# Editing a minibinder against excinuclease ABC subunit B

The target is excinuclease ABC subunit B from Paracoccaceae, possibly a single domain of it.

Target sequence: MRALVALAFVTAGFGPTTDAHAWEFSTEPICTVTDAGSQTALKLTYDGTIYTLHLTHPDGWASADIFAIRFAPNGPFIQTTRHQINGTTLSVADTGFGNVLTGLQINQTAQAMLGETIRDITLEGAFKPVEKFKSCKPHVALS

Starting minibinder: SRLREKLRSPVVQQLLEIMRDHLILGLSEEDLLRVIEKLPDEMFEEALRQVVELAQEEAGISAEEATSAFRALRAILRAQ

Folding the sequences together gives this model.
């Protein structure tokens, strides 16, 4: 008797990608901002001590020593060597994210760069959810 | 070492503080120095431009002094 393997096709993907970048704020399970409106999905978390940025793209990330984010047009240009890659997700964690959060609020685009990999993120709609995220903590360092 | 001597410069320390505050995420001073050493030239020039602008605004350091000090620091890091 041969076992039939029923292969259920799950077309894995984000839900319908629409015109709007769907920046959303939530507090479940921790302070969180998400944007899943572009090919590069962005997630910010804050657990009361550690901020984490997560960037997920279905094609993943190259391996390189320096991860950088260019915020345009107003900057800053931010660099780190503390990024980690797990599957298709790049993450960076720190106790202070003031430059990242300001960058998200005052710019039109972010370009995430790792080696030859460059991923664009449109920031339209980010201001208000990021503002709520900053206020989610009892003591936010602003500098 | 030449690096330790350079790091004692008040101008260099001001430039590093500016870079850490504005252009860096999650890094100690040692990790910051690795970024300055390892950045590809095009990215270094962009970071340098931003550090110099901020140094003029926040610390009153001339563009020539900030540029020269930062380039010299990188040269020392890349030679070690």
């Amino acid at each position: 008797m041969r076992a039939l393997v029923a292969l259920a096709f799950v077309t894995a993907g984000f839900g319908p990608t629409t015109d709007a970048h769907a920046w959303e704020f939530s507090t479940e399970p921790i302070c969180t901002v998400t944007d899943a409106g572009s090919q590069t999905a962005l997630k910010l978390t804050y657990d009361g001590t550690i901020y984490t940025l997560h960037l997920t793209h279905p094609d993943g990330w190259a391996s390189a020593d320096i991860f950088a984010i260019r915020f345009a047009p107003n900057g800053p240009f931010i660099q780190t060597t503390r990024h980690q890659i797990n599957g298709t997700t790049l993450s960076v964690a720190d106790t202070g994210f003031g430059n990242v959060l300001t960058g998200l609020q005052i710019n039109q685009t972010a370009q995430a760069m790792l080696g030859e990999t460059i991923r664009d993120i449109t920031l339209e709609g980010a201001f208000k959810p990021v503002e709520k995220f900053k206020s989610c903590k009892p003591h936010v360092a602003l500098s | 070492s030449r690096l330790r001597e350079k790091l004692r410069s008040p101008v260099v320390q001001q430039l590093l503080e500016i870079m850490r505050d504005h252009l860096i995420l999650g890094l100690s001073e040692e990790d910051l120095l690795r970024v300055i050493e390892k950045l590809p030239d095009e990215m270094f020039e962009e970071a340098l431009r931003q550090v110099v602008e901020l140094a003029q605004e926040e610390a009153g350091i001339s563009a020539e002094e900030a540029t020269s000090a930062f380039r010299a620091l990188r040269a020392i890091l890349r030679a070690q």

Every structure and outcome here is computed, and none comes from a binding measurement.

## The binder's central loop and helix 4

The first candidate carries D21E and L27E. Binder Asp21, in helix 2, grazes target Asn99, and loop residue Leu27 rests against target Thr80 and Arg82. When it comes to these edits, predicted binding gets better. Glu21 still only grazes Asn99, while Glu27 hydrogen-bonds to target Thr95 despite lying near the like-charged Asp94. Binder Leu23 loses contact with target Phe77. A polar side chain may suit this polar patch better than leucine, though neither edit is isolated. This candidate becomes the template, the design that subsequent edits build on.

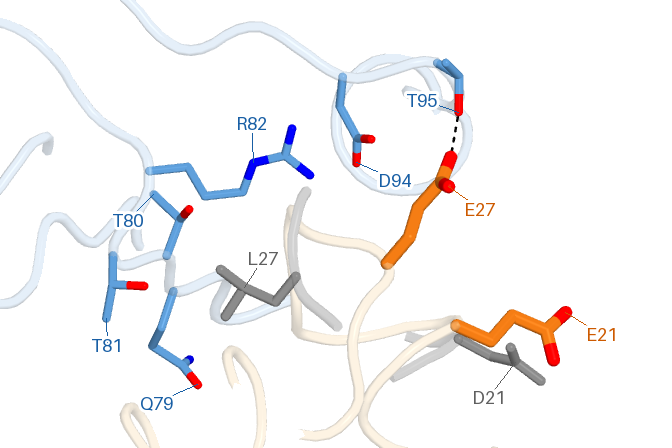
L27E and D21E near target Thr80, Arg82, Asp94 and Thr95, with old side chains gray, new ones orange and target residues blue. These views use one predicted model apiece and draw its polar contacts as dashes; only those that persist from model to model count as bonds in the text.

E46K and A47V alter helix 4, where Glu46 forms a salt bridge with target Arg70 and leans on Phe77, and Ala47 brushes Phe77 and Gln79. Computationally, this binder compares very unfavorably with the template. Both new side chains touch Phe77, but Lys46 puts a positive charge beside Arg70. That repulsion is the likeliest cause, and the template stands.

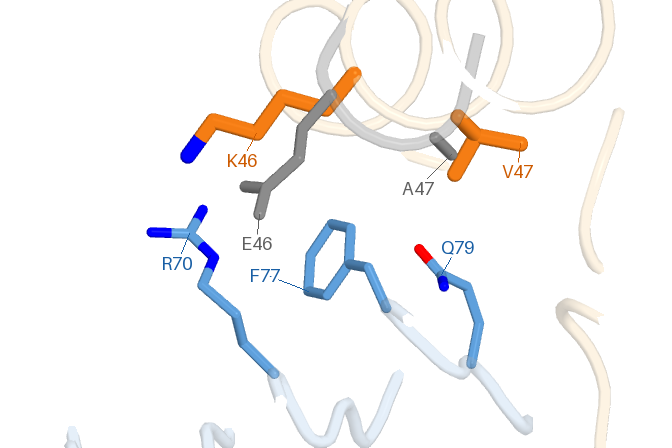
E46K and A47V beside target Arg70, Phe77 and Gln79.

Next come L23F and L25A. Binder Leu23 and Leu25 both make backbone hydrogen bonds with target Gln79, pairing the loop with a target strand. Leu25 also bonds to Thr80 and nestles among target Ile78, Val92, Phe97 and Val100. My read is a large predicted loss in affinity. The backbone pairing disappears, Phe23 lies against Gln79, Ala25 only skims target Arg82 and Asp94, and binder Ile24 shifts toward Ile78 and Val92. Alanine is probably too small to anchor the loop in that hydrophobic pocket.

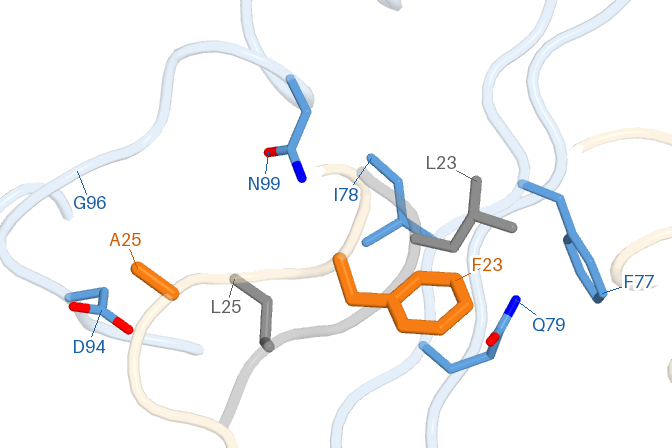
L25A and L23F near target Ile78, Gln79 and Asp94, with the old binder laid onto the new pose.

I24E and L25E replace the same pocket leucine and its neighbor Ile24, which contacts target Gln79 and bonds to Asn99 through its backbone. The pair severely compromises predicted affinity. No reliable bound arrangement emerges, so the new contacts are unknown. Burying a carboxylate among hydrophobic side chains would be costly, which makes Glu25 the main suspect. The template is unchanged.

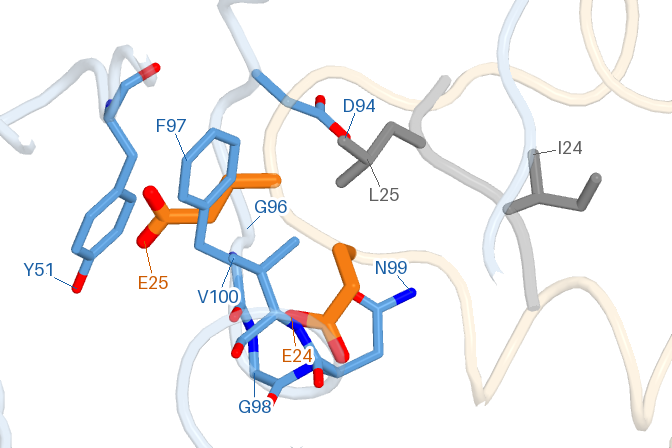
L25E and I24E near target Asp94, Phe97, Asn99 and Val100, with the variant laid onto the earlier design's pose.

## The rim and the outer helices

K6V changes a helix 1 residue with no lasting target contact, and K38A shortens a helix 3 lysine lying against target Asp65 and Ile66. What happens to modelled binding is that it stays put. Val6 remains clear of the target, and Ala38 just reaches Ile66. The lysine's contacts appear dispensable, but neither edit is kept.

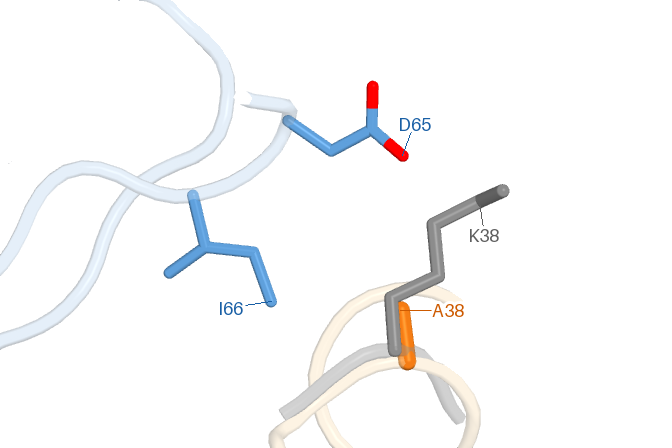
K38A beside target Asp65 and Ile66.

E21I and Q50E follow. Binder Glu21 grazes target Asn99, while Gln50 rests on target Phe77 and hydrogen-bonds to its backbone. With these edits, predicted binding stays about where it was. Ile21 is just as peripheral, and Glu50 retains the modelled hydrogen bond and adds contact with target Pro76. So little changes that the tie is unsurprising, and the template stays.

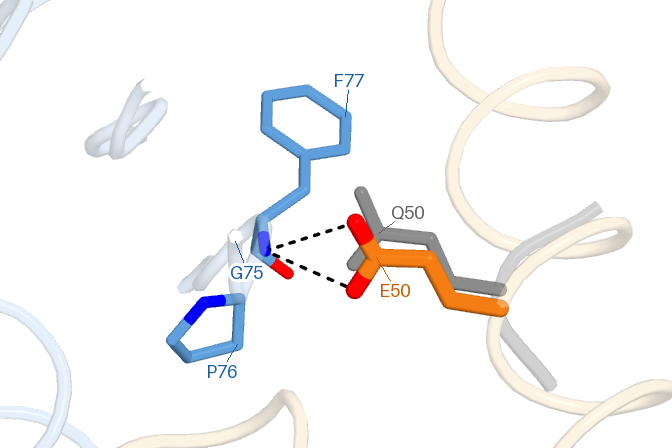
Q50E beside target Gly75, Pro76 and Phe77.

L23I and I24F edit the loop, where Leu23 pairs with the backbone of target Gln79 and Ile24 touches Gln79 and bonds to Asn99. Computationally, this binder performs comparably to the template. Both backbone interactions survive. Ile23 gains contact with target Phe77, Phe24 leaves Gln79, and binder Leu25 loses target Val92. These positions seem to work largely through their main chain, allowing some side-chain variation. Neither edit is adopted.

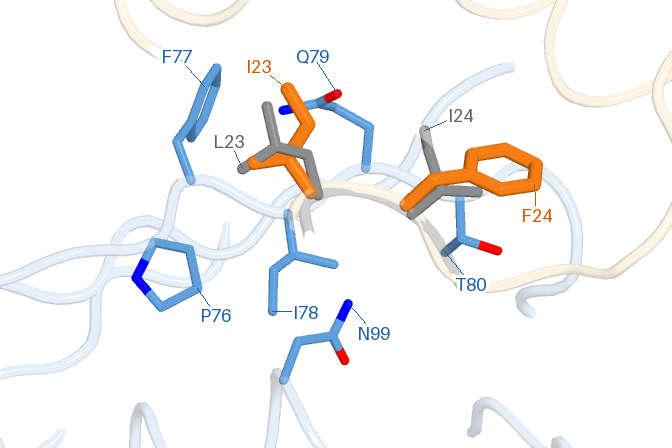
L23I and I24F near target Phe77, Gln79 and Asn99.

Q13R in helix 2 and R49E in helix 4 replace residues that make no consistent contact with the target. Here's my read: probably a gain in affinity, going by the prediction. The new residues do not engage the target either, so contacts cannot explain the result. An effect on the binder's own fold or charge distribution is possible. Both edits enter the template.

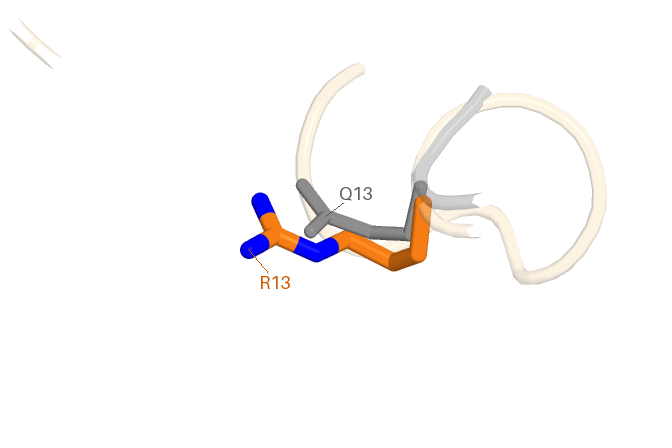
Q13R, with no target residue close enough to be drawn.

## Around target Phe77 and Gln79

M19Y and L23N change Met19, a helix 2 residue in light contact with target Gln79, and Leu23, whose backbone pairs with that same residue. Together they boost predicted affinity. Tyr19 hydrogen-bonds to Gln79, and Asn23 keeps the pairing while adding a bond to the backbone of target Phe77. Binder Glu21 gains a backbone bond to target Asn99, Ile24 settles against Gln79, and Glu27 lets go of Thr95. Satisfying more polar groups along the strand plausibly explains the gain, and both edits are carried forward.

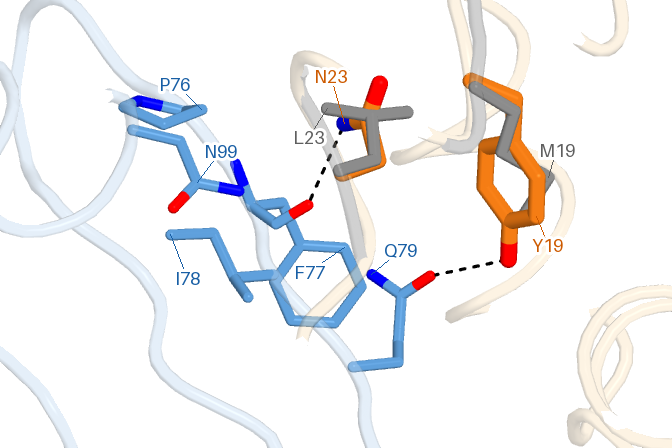
L23N and M19Y near target Phe77, Gln79 and Asn99.

N23D and L39S alter that asparagine and a loop leucine resting on target Ile66 and Gln79. What happens to predicted binding is that it goes down. Asp23 keeps the pairing and touches Phe77 but loses the bond to its backbone, perhaps because aspartate lacks asparagine's amide donor. Ser39 hydrogen-bonds to Gln79 but gives up the hydrophobic contact, and binder Ile24 slips off Gln79. Either edit could be responsible, and both are dropped.

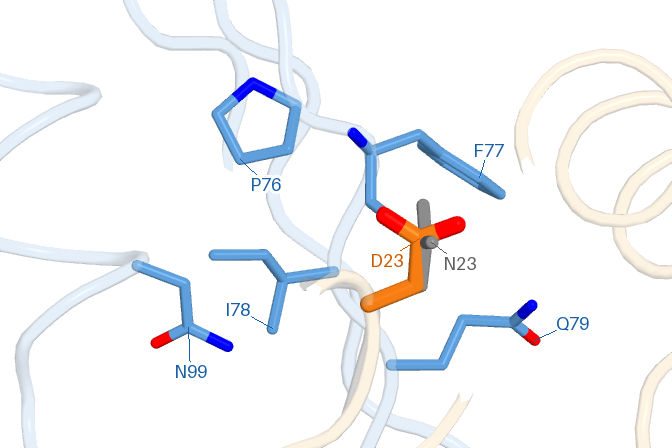
N23D near target Pro76, Phe77 and Gln79.

Y19N and E46G replace the tyrosine bonded to target Gln79 and the glutamate that engages target Arg70 and Phe77. When it comes to this pair, modelled binding gets much worse. Asn19 falls short of the target, and Gly46 hardly reaches Phe77. Binder Glu21 and Asn23 also lose their bonds to target Asn99 and Phe77, respectively. Stripping support from both sites probably loosens the loop, and glycine may weaken helix 4.

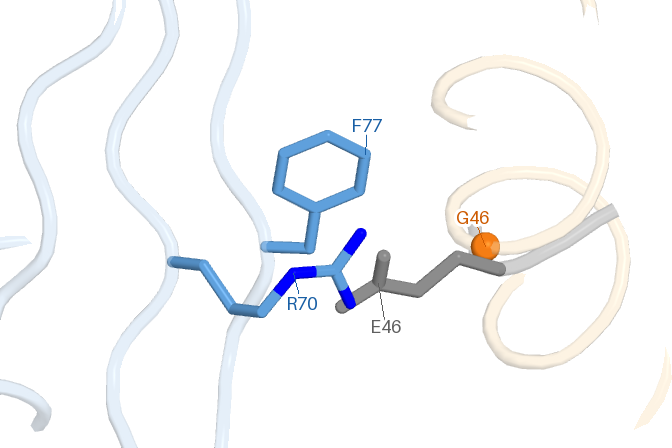
E46G beside target Arg70 and Phe77.

E46L and Q50E revisit helix 4, where Glu46 contacts target Arg70 and Phe77, and Gln50 touches Pro76 and Phe77 and bonds to the latter's backbone. Computationally, this candidate binds about as well as the template, which stays. Leu46 covers Arg70 and Phe77 without a salt bridge, and Glu50 preserves the glutamine's contacts. Binder Tyr19 and Ala47 gain packing, while Glu21 loses its Asn99 bond and Asp31 its salt bridge to target Arg82. Taken with the lysine and glycine variants, this suggests position 46 needs bulk without positive charge.

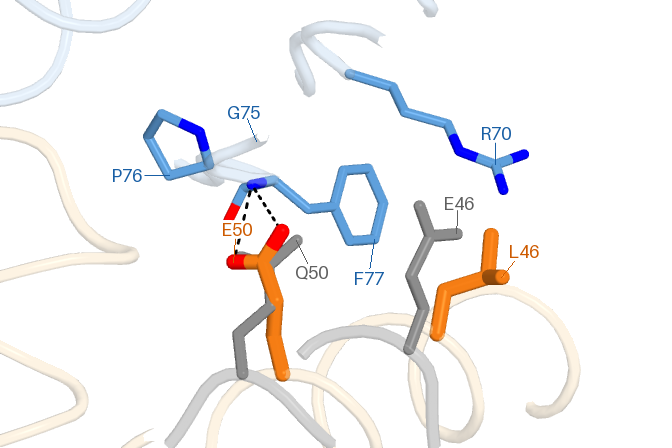
Q50E and E46L beside target Arg70, Pro76 and Phe77.

## The loop and the target's Arg82 patch

N23Y and E27S edit both ends of the loop. Binder Asn23 bonds to the backbones of target Phe77 and Gln79. In the current template, Glu27 hydrogen-bonds to target Thr80 and Thr81 and forms a salt bridge with Arg82. My read is a steep drop in predicted affinity. Tyr23 keeps the pairing but merely rests on Phe77, and Ser27 only brushes target Asp94 and Thr95. Binder Leu25 and Gly26 lose their bonds to Thr80 and Asp94. New bonds from Gly26 to target Gly96 and from Asp31 to Thr80 apparently cannot replace the lost polar network.

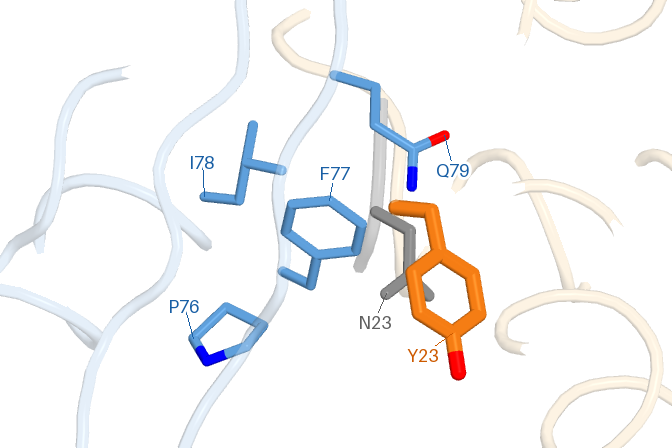
N23Y near target Pro76, Phe77, Ile78 and Gln79.

N23I and L25G remove the asparagine bonded to target Phe77 and the leucine filling the hydrophobic pocket. These edits sharply compromise predicted affinity. Ile23 still pairs with target Gln79 but loses the Phe77 bond, Gly25 disengages, and binder residues 21, 24 and 26 lose backbone bonds to target Asn99 or Asp94. Since isoleucine at 23 is tolerated in an earlier template, the emptied pocket is the likelier cause.

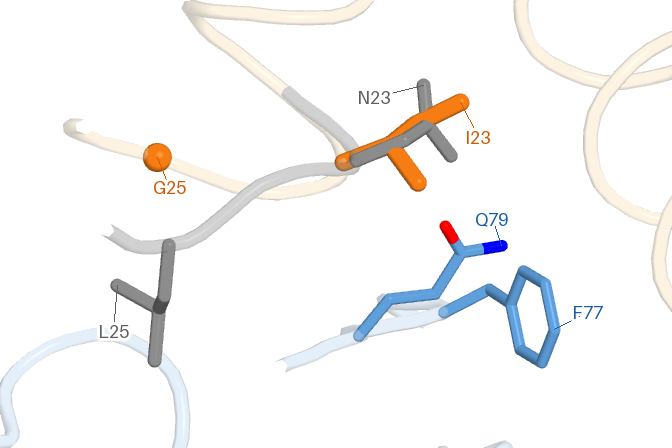
L25G and N23I near target Phe77 and Gln79, with the old binder laid onto the new pose.

Y19A and D31E change the tyrosine bonded to target Gln79 and the helix 3 aspartate that forms a salt bridge with target Arg82. What happens to predicted binding is that it plunges. The complex is too uncertain for its contacts to be read. Alanine cannot make the tyrosine's bond, echoing Y19N, though the longer Glu31 may also fit poorly. The template holds.

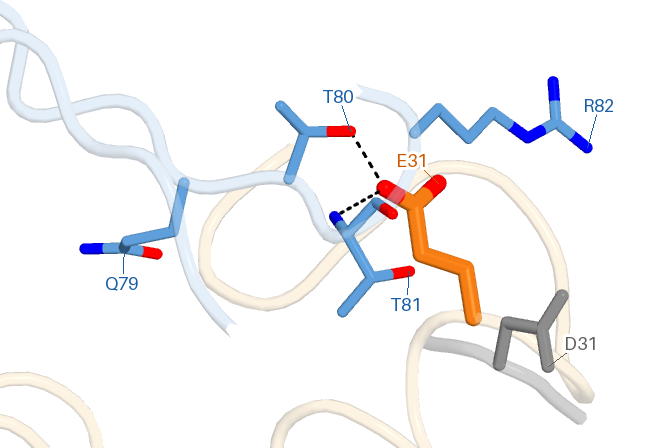
D31E near target Thr80, Thr81 and Arg82.

G26W and M43L replace the glycine whose backbone bonds to target Arg82 and Asp94, and a helix 4 methionine lying on target Phe77. Here, predicted binding gets far worse. Leu43 maintains the Phe77 contact, whereas Trp26 leans on Arg82 and loses the backbone bonds. Binder Glu21 and Ile24 also lose contacts, although Tyr19 and Ala47 gain some. The loop probably needs glycine's small size or conformational freedom at this spot.

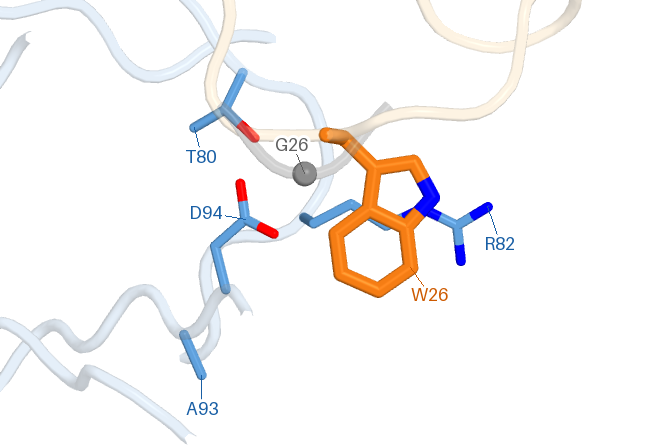
G26W near target Thr80, Arg82 and Asp94.

## Helices 3 and 4 and the strand edge

K38Q and M43D change Lys38, now only skimming target Ile66, and Met43 on target Phe77. Computationally, this binder is on a par with the template. Gln38 brushes target Asp65 and Ile66, while Asp43 stays against Phe77 and forms a salt bridge with Arg70. The charge pair may simply offset the loss of hydrophobic surface. Neither edit is kept.

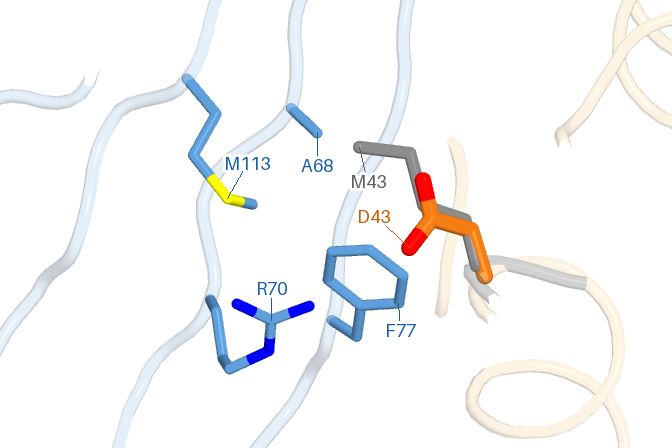
M43D near target Ala68, Arg70, Phe77 and Met113.

I24S and Q50I replace Ile24, which contacts target Gln79 and Asn99, and Gln50, which touches target Pro76 and bonds to Phe77. My read of the prediction is a loss in affinity. Ser24 keeps only the backbone bond to Asn99, and Ile50 touches Phe77 without a hydrogen bond. Binder Leu25 loses its backbone bonds to Gln79 and Thr80, and Asp31 its salt bridge, despite new packing by Leu25 and Val35. The loop seems less well seated, though either edit could be the cause.

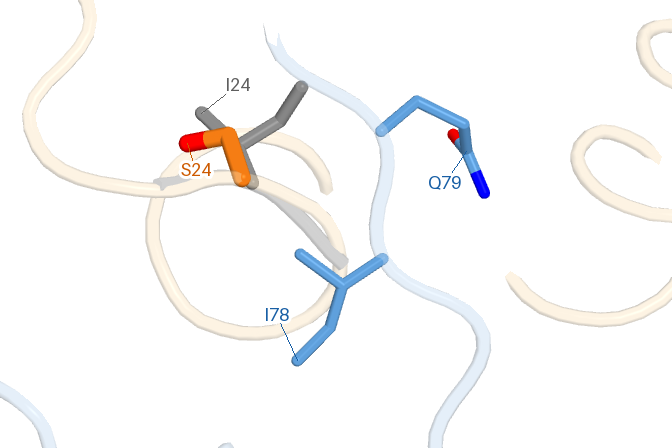
I24S beside target Ile78 and Gln79.

## What the target wants

The best design carries Q13R, M19Y, D21E, L23N, L27E and R49E. It is predicted to bind far better than the start, with a confidently modelled interface.

Final sequence: SRLREKLRSPVVRQLLEIYREHNILGESEEDLLRVIEKLPDEMFEEALEQVVELAQEEAGISAEEATSAFRALRAILRAQ

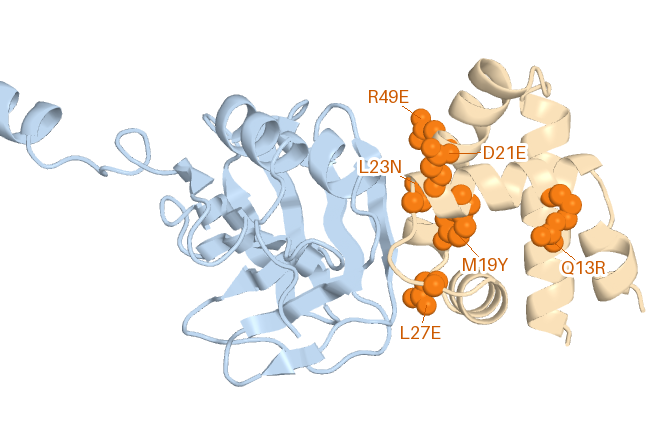
The final complex, with the target pale blue, the binder pale orange and side chains that differ from the start as orange spheres.

The predictions favor a binder loop that pairs its backbone with target Gln79 and places a sizeable hydrophobic side chain, Leu25, among target Ile78, Val92, Phe97 and Val100. Around that anchor, they favor Tyr19 reaching Gln79, a neutral hydrogen-bonding Asn23, a hydrophobic residue at 24, glycine at 26, and the acidic Glu27 and Asp31 facing target Arg82.

They also favor covering target Phe77 with helix 4, using methionine or aspartate at 43, glutamate or leucine at 46, and glutamine or glutamate at 50. Binder positions 6, 21 and 38 look permissive.

They disfavor a small or charged residue at 25, bulk at 26, short side chains at 19 or 27, aromatics or aspartate at 23, and lysine or glycine at 46. Because the edits come in pairs, each single-position preference remains an inference.